User: What surface does this antibody Fv cover on the bacterial endoribonuclease YbeY?

Target: MPLLINDSNIKIKSINKTLLKKTLIKTMEYLNIENRHIDITFINDSQMKMLNRKYAKKNISTDVLSFSVEGYDKELLGNIFISLNYAKKNTFNNSNSLVKEVKILCIHGILHLLGYDHSNKKSEKVMFDLQEKLYEKFR

Starting design: VH: QVQLVQSGAEVKKPGESVKVSCKASGYNFTDSYIHWVRQAPGQGLEWMGWIDTENGNTQYNEKFKGRVTITADKSTSTAYMELSSLRSEDTAVYYCARFSYSRTYWGQGTTVTVSS VL: DIQMTQSPSSLSASVGDRVTITCKASQNVFFNLAWYQQKPGKAPKLLISSGSHLASGVPSRFSGSGSGTDFTLTISSLQPEDFATYFCQQYFPGDHTFGQGTKVEIK

Predicted complex (target, then binder):
């Protein structure tokens, strides 16, 4: 099973995990990484802050953190951590549903694992255009 | 069928070096990390390090940093582990391994005996 | 460096018993934890990855649970072929350390 969605730490009862997984598997198929493994974990803000301090080498995101797991398994693309509280806060700012916001954050994390970034305007446009395309295609 | 085949047993004296080979077959060699894990008699497993067979990047257990060198030769699909300045406590079975979330592949092990 | 401590270091059990082995990490490894079985003179065999993912060909009587720092391997009904030594391994980025092992012996 190439995708693990783990909410044992923070429950996501308002989101259908089976449907989320289907969307993300189709996204992975489109990106030609369907044979890779990704772990997605929902965490609280305190855990996100700790991860950003200890393990992130790049500037901090408060809603999603992704990093490659080097050295264990080439099939393991990496880990994605999502702050559910931050995703909820984003729904107030952008009028997205929580489901849409979580899907976008997952896709965003997947693209980071593939080496996309948004450190300048050119890379930002490439990444966010692809992110929007993937969300709309597989929503 | 994925297979890792290691070089034969070695008997060494303290202060010498040993180089163990691990030949991979049955998959694209550059699609893996190769790990080295040792096990002293009656003891647990001790991770020594890995190599990314595609780019040659390595990570070593701090305990062995400075004494261990892990290399790979893409043309022969072979990884190597060299341990220098051997001590009697380095007597162990040395394994190469490829890890995966669904299964692992291990070499048959190479016994290295360090005796004065 | 992340240290892994298993409990117990050994146990005696009978065929059919429920066996529980724990593994504690010195730091949060989230779900980056594997369980291995090793029989004398053999290389280890993967049982569980990602804390709870059953490896290929492993009988369903094996299960893994936990996250973060506290992990459990459970054998629901011990079989004769399950008498072995069990190791946990964390693979969070950095070193990939093993626990010291738990020997499961015939009572």
């Amino acid at each position: 099973m190439p995708l693990l969605i783990n909410d044992s730490n923070i429950k996501i009862k308002s989101i259908n995990k089976t449907l989320l997984k289907k969307t993300l598997i189709k996204t992975m198929e489109y990106l030609n990484i369907e044979n890779r493994h990704i772990d997605i974990t929902f965490i609280n803000d305190s855990q996100m802050k700790m991860l950003n301090r200890k393990y992130a080498k790049k500037n901090i995101s408060t809603d999603v953190l992704s990093f490659s797991v080097e050295g264990y398994d080439k099939e393991l693309l990496g880990n994605i951590f999502i702050s559910l509280n931050y995703a909820k806060k984003n729904t107030f700012n952008n009028s997205n549903s929580l489901v849409k916001e979580v899907k976008i954050l997952c896709i965003h994390g997947i693209l980071h694992l593939l080496g996309y970034d948004h450190s300048n305007k050119k890379s930002e446009k490439v990444m966010f255009d692809l992110q929007e395309k993937l969300y709309e295609k597989f929503r | 069928q994925v297979q890792l085949v290691q070089s034969g047993a070695e008997v060494k004296k303290p202060g010498e070096s040993v180089k163990v080979s691990c030949k991979a077959s049955g998959y694209n060699f550059t699609d893996s990390y190769i790990h080295w894990v040792r096990q002293a008699p009656g003891q647990g497993l001790e991770w020594m390090g890995w190599i990314d067979t595609e780019n040659g990047n390595t990570q070593y257990n701090e305990k062995f940093k400075g004494r261990v060198t892990i290399t790979a030769d893409k043309s022969t699909s072979t990884a190597y582990m060299e341990l220098s300045s051997l001590r009697s406590e380095d007597t162990a079975v040395y394994y190469c391994a490829r890890f995966s979330y669904s299964r692992t592949y291990w070499g048959q092990g190479t016994t290295v005996t360090v005796s004065s | 460096d992340i240290q892994m401590t298993q409990s117990p270091s050994s146990l005696s059990a009978s065929v059919g018993d429920r066996v529980t082995i724990t593994c504690k990490a010195s730091q949060n490894v989230f779900f980056n934890l594997a369980w291995y079985q090793q029989k004398p003179g053999k290389a280890p065999k993967l049982l569980i990855s990602s804390g709870s993912h059953l490896a290929s060909g492993v009988p369903s009587r094996f299960s893994g649970s936990g996250s973060g720092t506290d992990f459990t391997l459970t054998i629901s009904s011990l079989q004769p072929e399950d008498f072995a030594t069990y190791f946990c391994q964390q693979y969070f980025p950095g070193d990939h350390t093993f626990g010291q092992g738990t020997k499961v012996e015939i009572k």

Advisor: It covers the loop from V69 to K74 and the neighbouring strands and helix. All structures and effects here come from computational prediction, not measurement. Binder residues carry VH or VL, the rest are the target's, and numbering is sequential along each chain. The template is the best design so far.

User: Do VH W50->F, F99->Y, S100->P and Y101->D leave affinity intact?

Advisor: No, predicted affinity drops sharply, and no reliable pose emerges. In the template, VH W50 lies against E70 and G71, VH F99 against Y72, and VH Y101 against M1 and H37. No single substitution can be blamed.

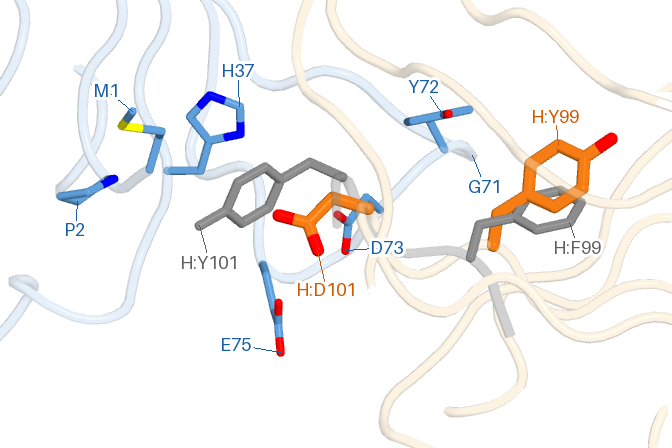
VH Y101->D and F99->Y near H37 and Y72, with old side chains gray, new ones orange and target residues blue. The close-ups each come from a single predicted structure, whose polar contacts are dashed; some don't hold up in repeat predictions, and the text doesn't count them.

User: Does VL F31->S tighten or loosen the modelled complex?

Advisor: It tightens the modelled complex and becomes the template. Phenylalanine rests on N6 and T41, whereas serine only grazes them, D39 and N79. This polar patch probably prefers a small polar neighbour.

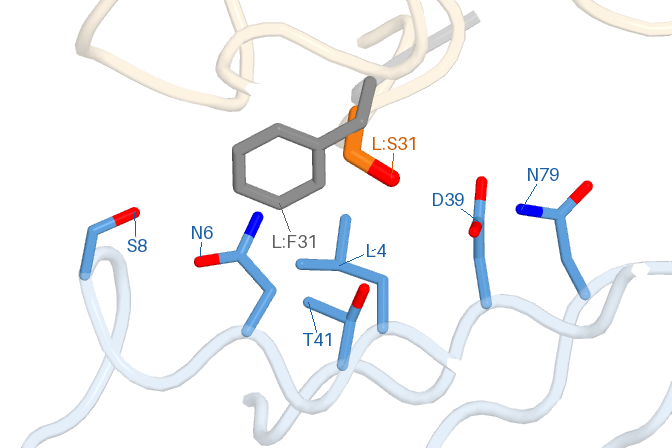
VL F31->S near N6, D39 and T41.

User: Which way do VH Y33->S, VH S100->L and VL F30->L shift affinity?

Advisor: Steeply downward, the prediction says, with no dependable pose. Two rings disappear, and either might matter: VH Y33 along E70 to K74, and VL F30 on hydrophobic I43, L51 and F81.

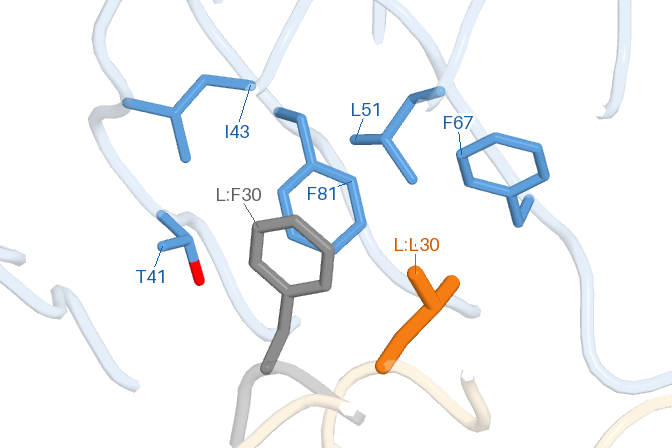
VL F30->L near I43, L51 and F81.

User: Is the design with VL S31->G, A34->S and S52->D worse than the template?

Advisor: Yes, its predicted binding is worse. VL S34 gains a hydrogen bond to Y72, but VL G31 only brushes N6, and VL D52 makes no lasting contact. Losing the hydroxyl of VL S31 or loosening its loop may outweigh the new bond.

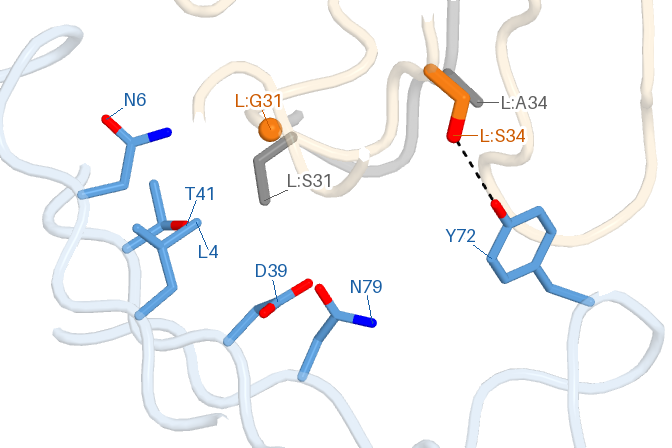
VL S31->G and A34->S with N6 and Y72.

User: Hypothetically, would VH H35->D and Y101->I with VL H53->R and H96->F make binding worse or better?

Advisor: Better, as modelled, and this becomes the template. VL R53 newly reaches the target, forming a salt bridge with D39 and a hydrogen bond to the M1 backbone. VL F96 extends packing from Y72 to V69 and G71, and VH I101 fits against H37, Y72 and L76. Together these plausibly outweigh the hydrogen bonds to G71 lost at VH 33 and 35.

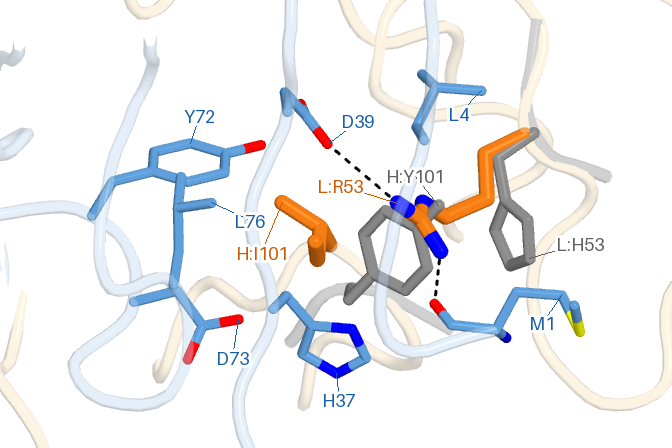
VH Y101->I and VL H53->R near H37, D39 and L76.

User: Does affinity survive VH D31->G with VL S31->F and F96->H?

Advisor: No, computed affinity falls a long way. VL 31 trades a hydrogen bond to N6 for the ring disfavored earlier. VL H96 bonds to the G71 backbone but gives up V69, while VH 31 only skims K74 either way.

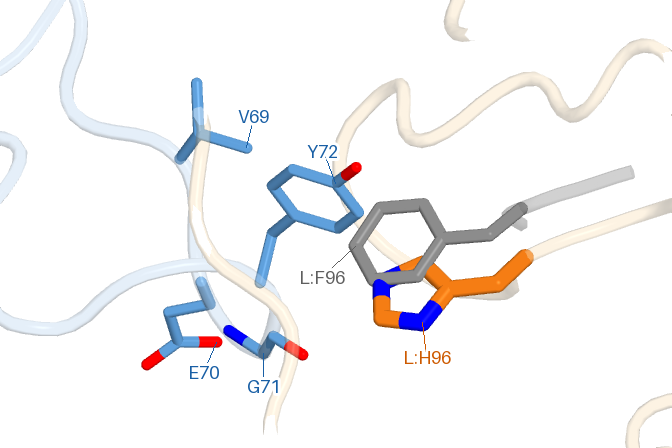
VL F96->H near V69, G71 and Y72.

User: Do VH D35->N, D52->I and I101->L with VL N32->D tighten or loosen the complex?

Advisor: They loosen the modelled complex greatly. VH 52 loses its salt bridge to K74, and VL 32 swaps a hydrogen bond to N79 for likely repulsion from D39. VH L101 keeps similar packing and VH N35 bonds to G71, so charge is the likelier problem.

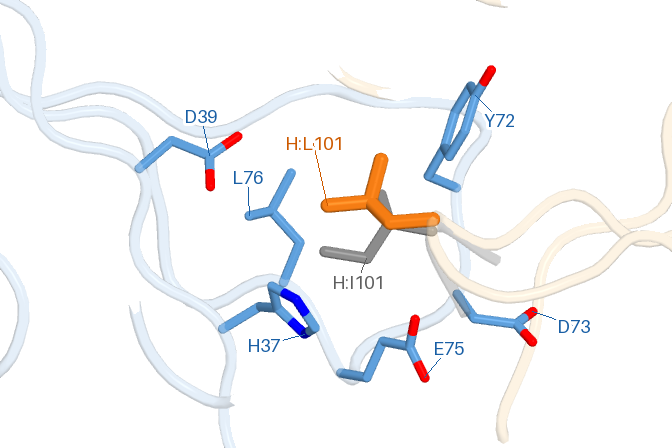
VH I101->L near H37, Y72 and L76.

User: Predict how VH T30->H and Y33->R with VL N32->E and R53->Y shift affinity.

Advisor: Predicted affinity drops far, and the binder finds no convincing placement. The design removes the arginine paired with D39, puts an acid nearby, and strips the VH Y33 ring from the target loop. Any of these could contribute.

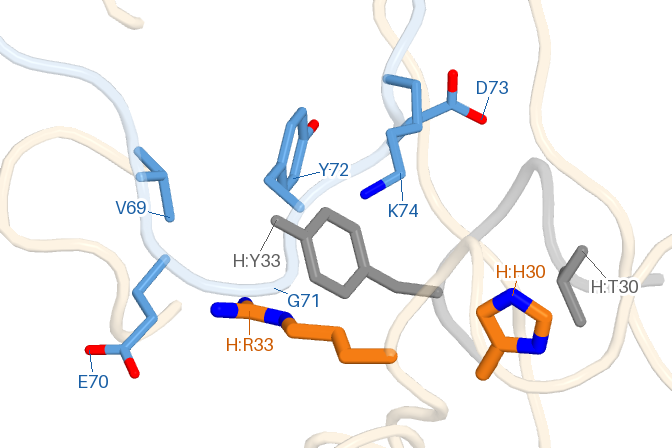
VH Y33->R and T30->H beside the loop from V69 to K74.

User: Is VH W50->H alone worse at binding than the template?

Advisor: Yes, it is predicted to be worse. Tryptophan covers E70 and G71, while the smaller histidine reaches only G71. Nearby packing thins too, with VH Y33 losing E70 and D73.

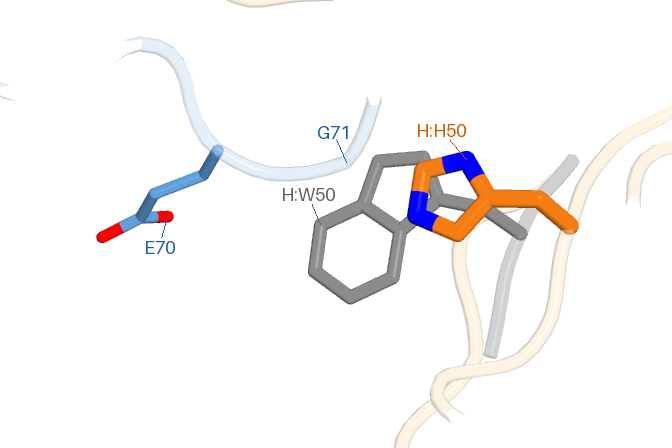
VH W50->H beside E70 and G71.

User: Would VH Y33->L and I101->V make binding worse or better?

Advisor: Much worse in the prediction, which yields no trustworthy pose. Both side chains shrink, perhaps withdrawing support from the target loop at VH 33 and from H37 and L76 at VH 101.

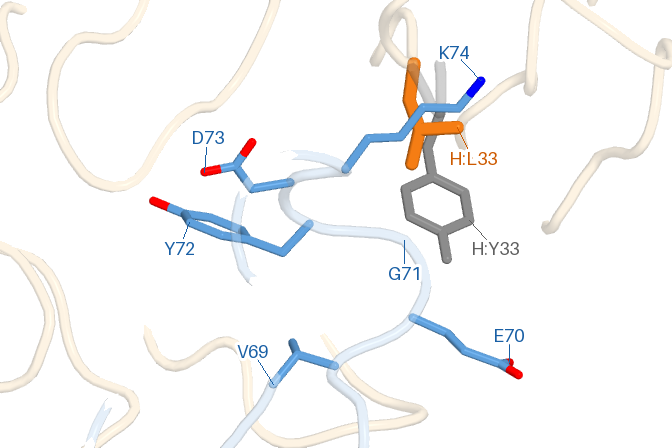
VH Y33->L near G71, Y72 and D73.

User: Do VH Y33->D and S100->G leave affinity unchanged?

Advisor: No, predicted affinity actually increases, making this the template. VH D33 replaces broad ring packing with a focused contact and hydrogen bond at G71. VH 100 loses its bond to D73, but D73 gains a salt bridge with VH R98 and a backbone bond with VH F99. The smaller residues may let the loop settle differently.

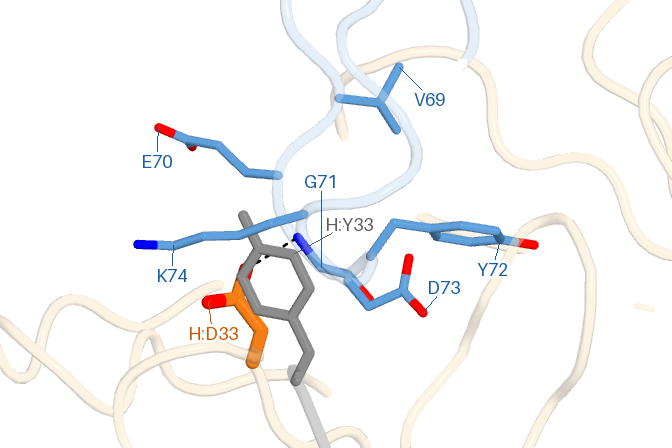
VH Y33->D near G71, D73 and K74.

User: In the model, do VH W50->H, T53->P and N57->K tighten or loosen the complex?

Advisor: They tighten the predicted complex and are carried forward. VH 57, previously out of contact, forms a salt bridge with E70. VH H50 touches both E70 and G71 here, and VH P53 has no stable partner. Since the histidine alone loses on an earlier template, the lysine is a plausible but unisolated cause.

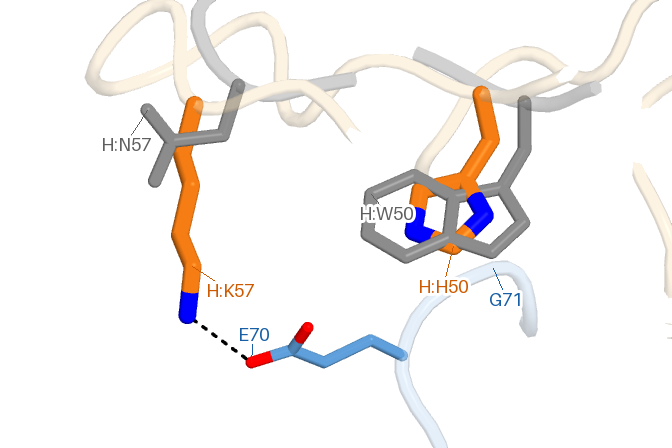
VH W50->H and N57->K beside E70 and G71.

User: In which direction do VH D33->Y, VH G56->D and VL D95->E move affinity?

Advisor: Far downward, as computed, and the pose shifts. VH Y33 still bonds to G71, but K74 switches from VH D31 to VH D52, and VH S32 leaves D73. Neither new acid engages the target.

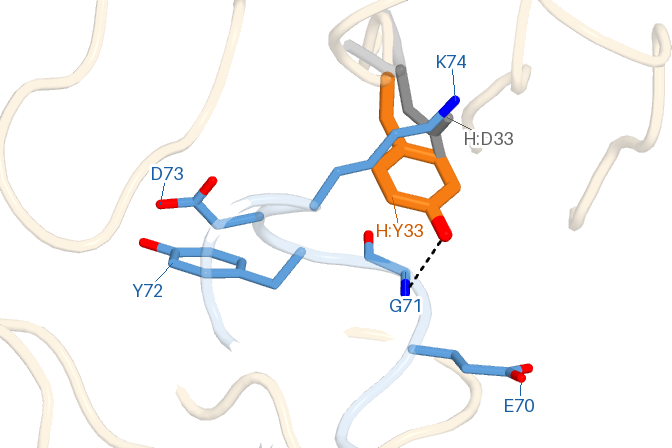
VH D33->Y near G71 and K74, with the old binder laid onto the new pose.

User: Is the design with VH R98->S and VL S31->A, Y91->D and F96->K worse than the template?

Advisor: Yes, it is predicted to bind far worse, with no credible pose. In the template, VH R98 pairs with D73, VL S31 bonds to D39, and the VL Y91 and F96 rings flank Y72. Putting charges in place of those rings is probably costly, though the four effects cannot be separated.

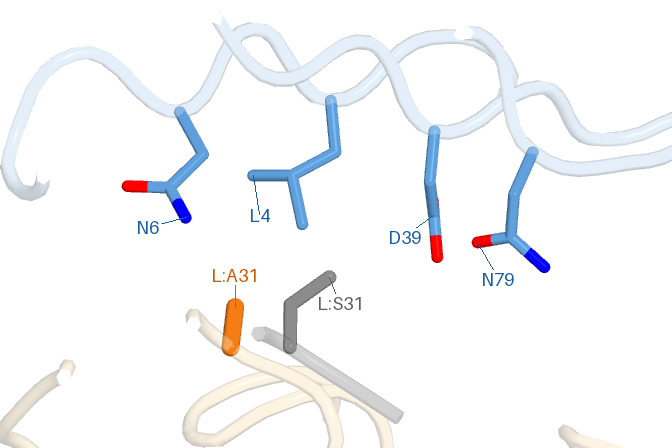
VL S31->A near N6, D39 and N79.

User: Would VH D33->Y by itself make binding worse or better?

Advisor: Far worse, according to the prediction. Again K74 switches from VH D31 to VH D52 and VH S32 leaves D73, so this substitution suffices for those changes. The G71 bond persists, suggesting that the aspartate's advantage lies in how the loop sits.

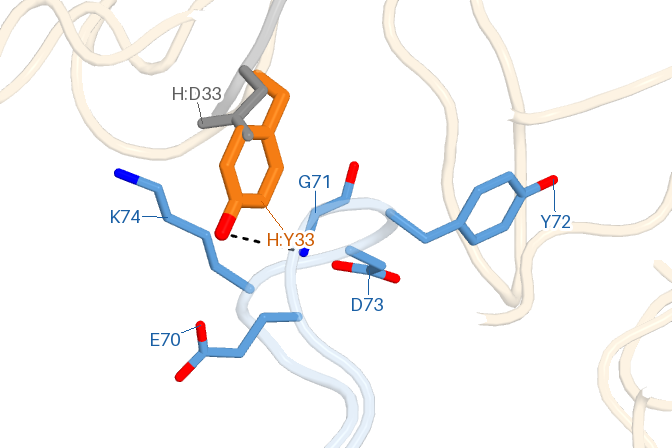
VH D33->Y beside G71, D73 and K74, with the old binder laid onto the new pose.

User: Does VH G100->H leave affinity intact?

Advisor: No, computed affinity drops steeply. Glycine hardly meets Y72 and D73, whereas histidine presses against D73 and E75 and hydrogen bonds to E75. Yet VH S32 loses D73, and K74 leaves VH D31 for VH D52 and E54, much as with tyrosine at VH 33. Bulk at either position may disturb the loop's fit despite the new contacts.

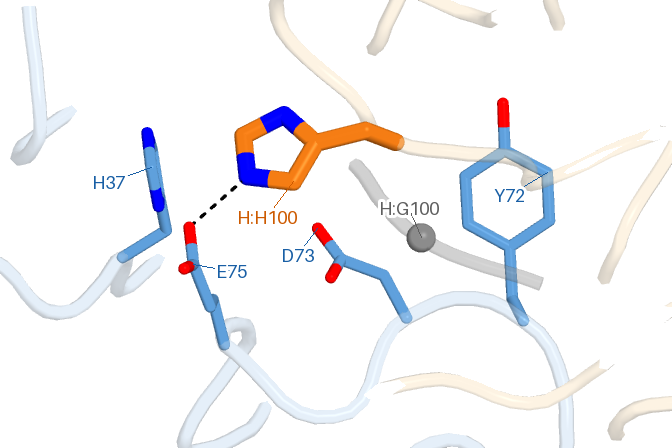
VH G100->H near Y72, D73 and E75.

User: Do VH D33->I and I101->S with VL R53->N and F92->M tighten or loosen the complex?

Advisor: They loosen the modelled complex severely, leaving its pose uncertain. In the template, VH D33 bonds to G71 and VL R53 now pairs with E75. VH I101 lies on H37, E75 and L76, and VL F92 on L51, Y55 and F81. Weakening any of these could contribute.

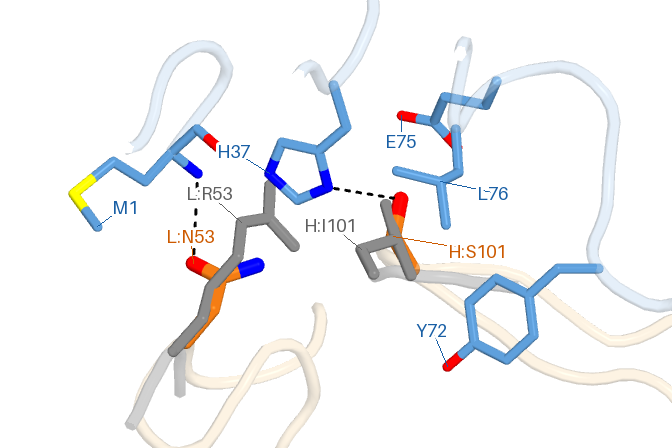
VH I101->S and VL R53->N near H37, E75 and L76.

User: Which design is best overall?

Advisor: The template formed by adding VH W50->H, T53->P and N57->K, which is predicted to bind far better than the start. It also carries VH Y33->D, H35->D, S100->G and Y101->I, with VL F31->S, H53->R and H96->F.

Final design: VH: QVQLVQSGAEVKKPGESVKVSCKASGYNFTDSDIDWVRQAPGQGLEWMGHIDPENGKTQYNEKFKGRVTITADKSTSTAYMELSSLRSEDTAVYYCARFGISRTYWGQGTTVTVSS VL: DIQMTQSPSSLSASVGDRVTITCKASQNVFSNLAWYQQKPGKAPKLLISSGSRLASGVPSRFSGSGSGTDFTLTISSLQPEDFATYFCQQYFPGDFTFGQGTKVEIK

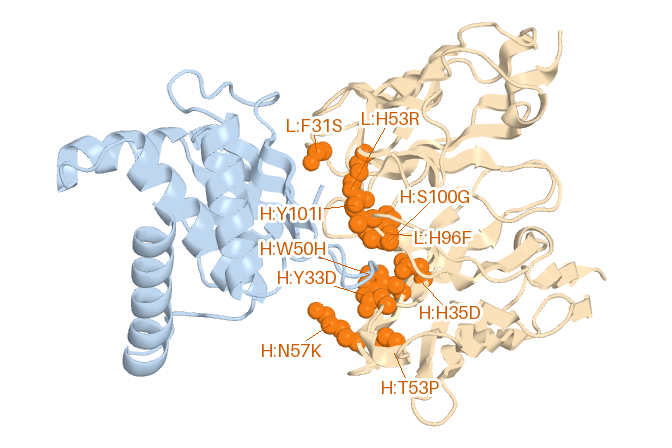
The final complex, with the target pale blue, the binder pale orange and side chains that differ from the start as orange spheres.

User: What does this target want from a binder?

Advisor: The predictions favor a close fit around the target loop. Aromatic rings at VH 99, VL 91 and VL 96 surround Y72, while opposite charges meet the loop's charged residues: VH K57 with E70, VH R98 with D73, VH D31 with K74, and VL R53 with E75. Hydrophobic VL F30 and F92 cover L51 and F81, and VH I101 covers L76. Those roles rest on contacts and grouped substitutions.

Single substitutions give the clearest guidance, favoring aspartate over tyrosine at VH 33, glycine over histidine at VH 100, and serine over phenylalanine at VL 31. The predictions thus argue against bulk at those three positions and, less directly, against an acid at VL 32 near D39 or charges replacing the rings around Y72.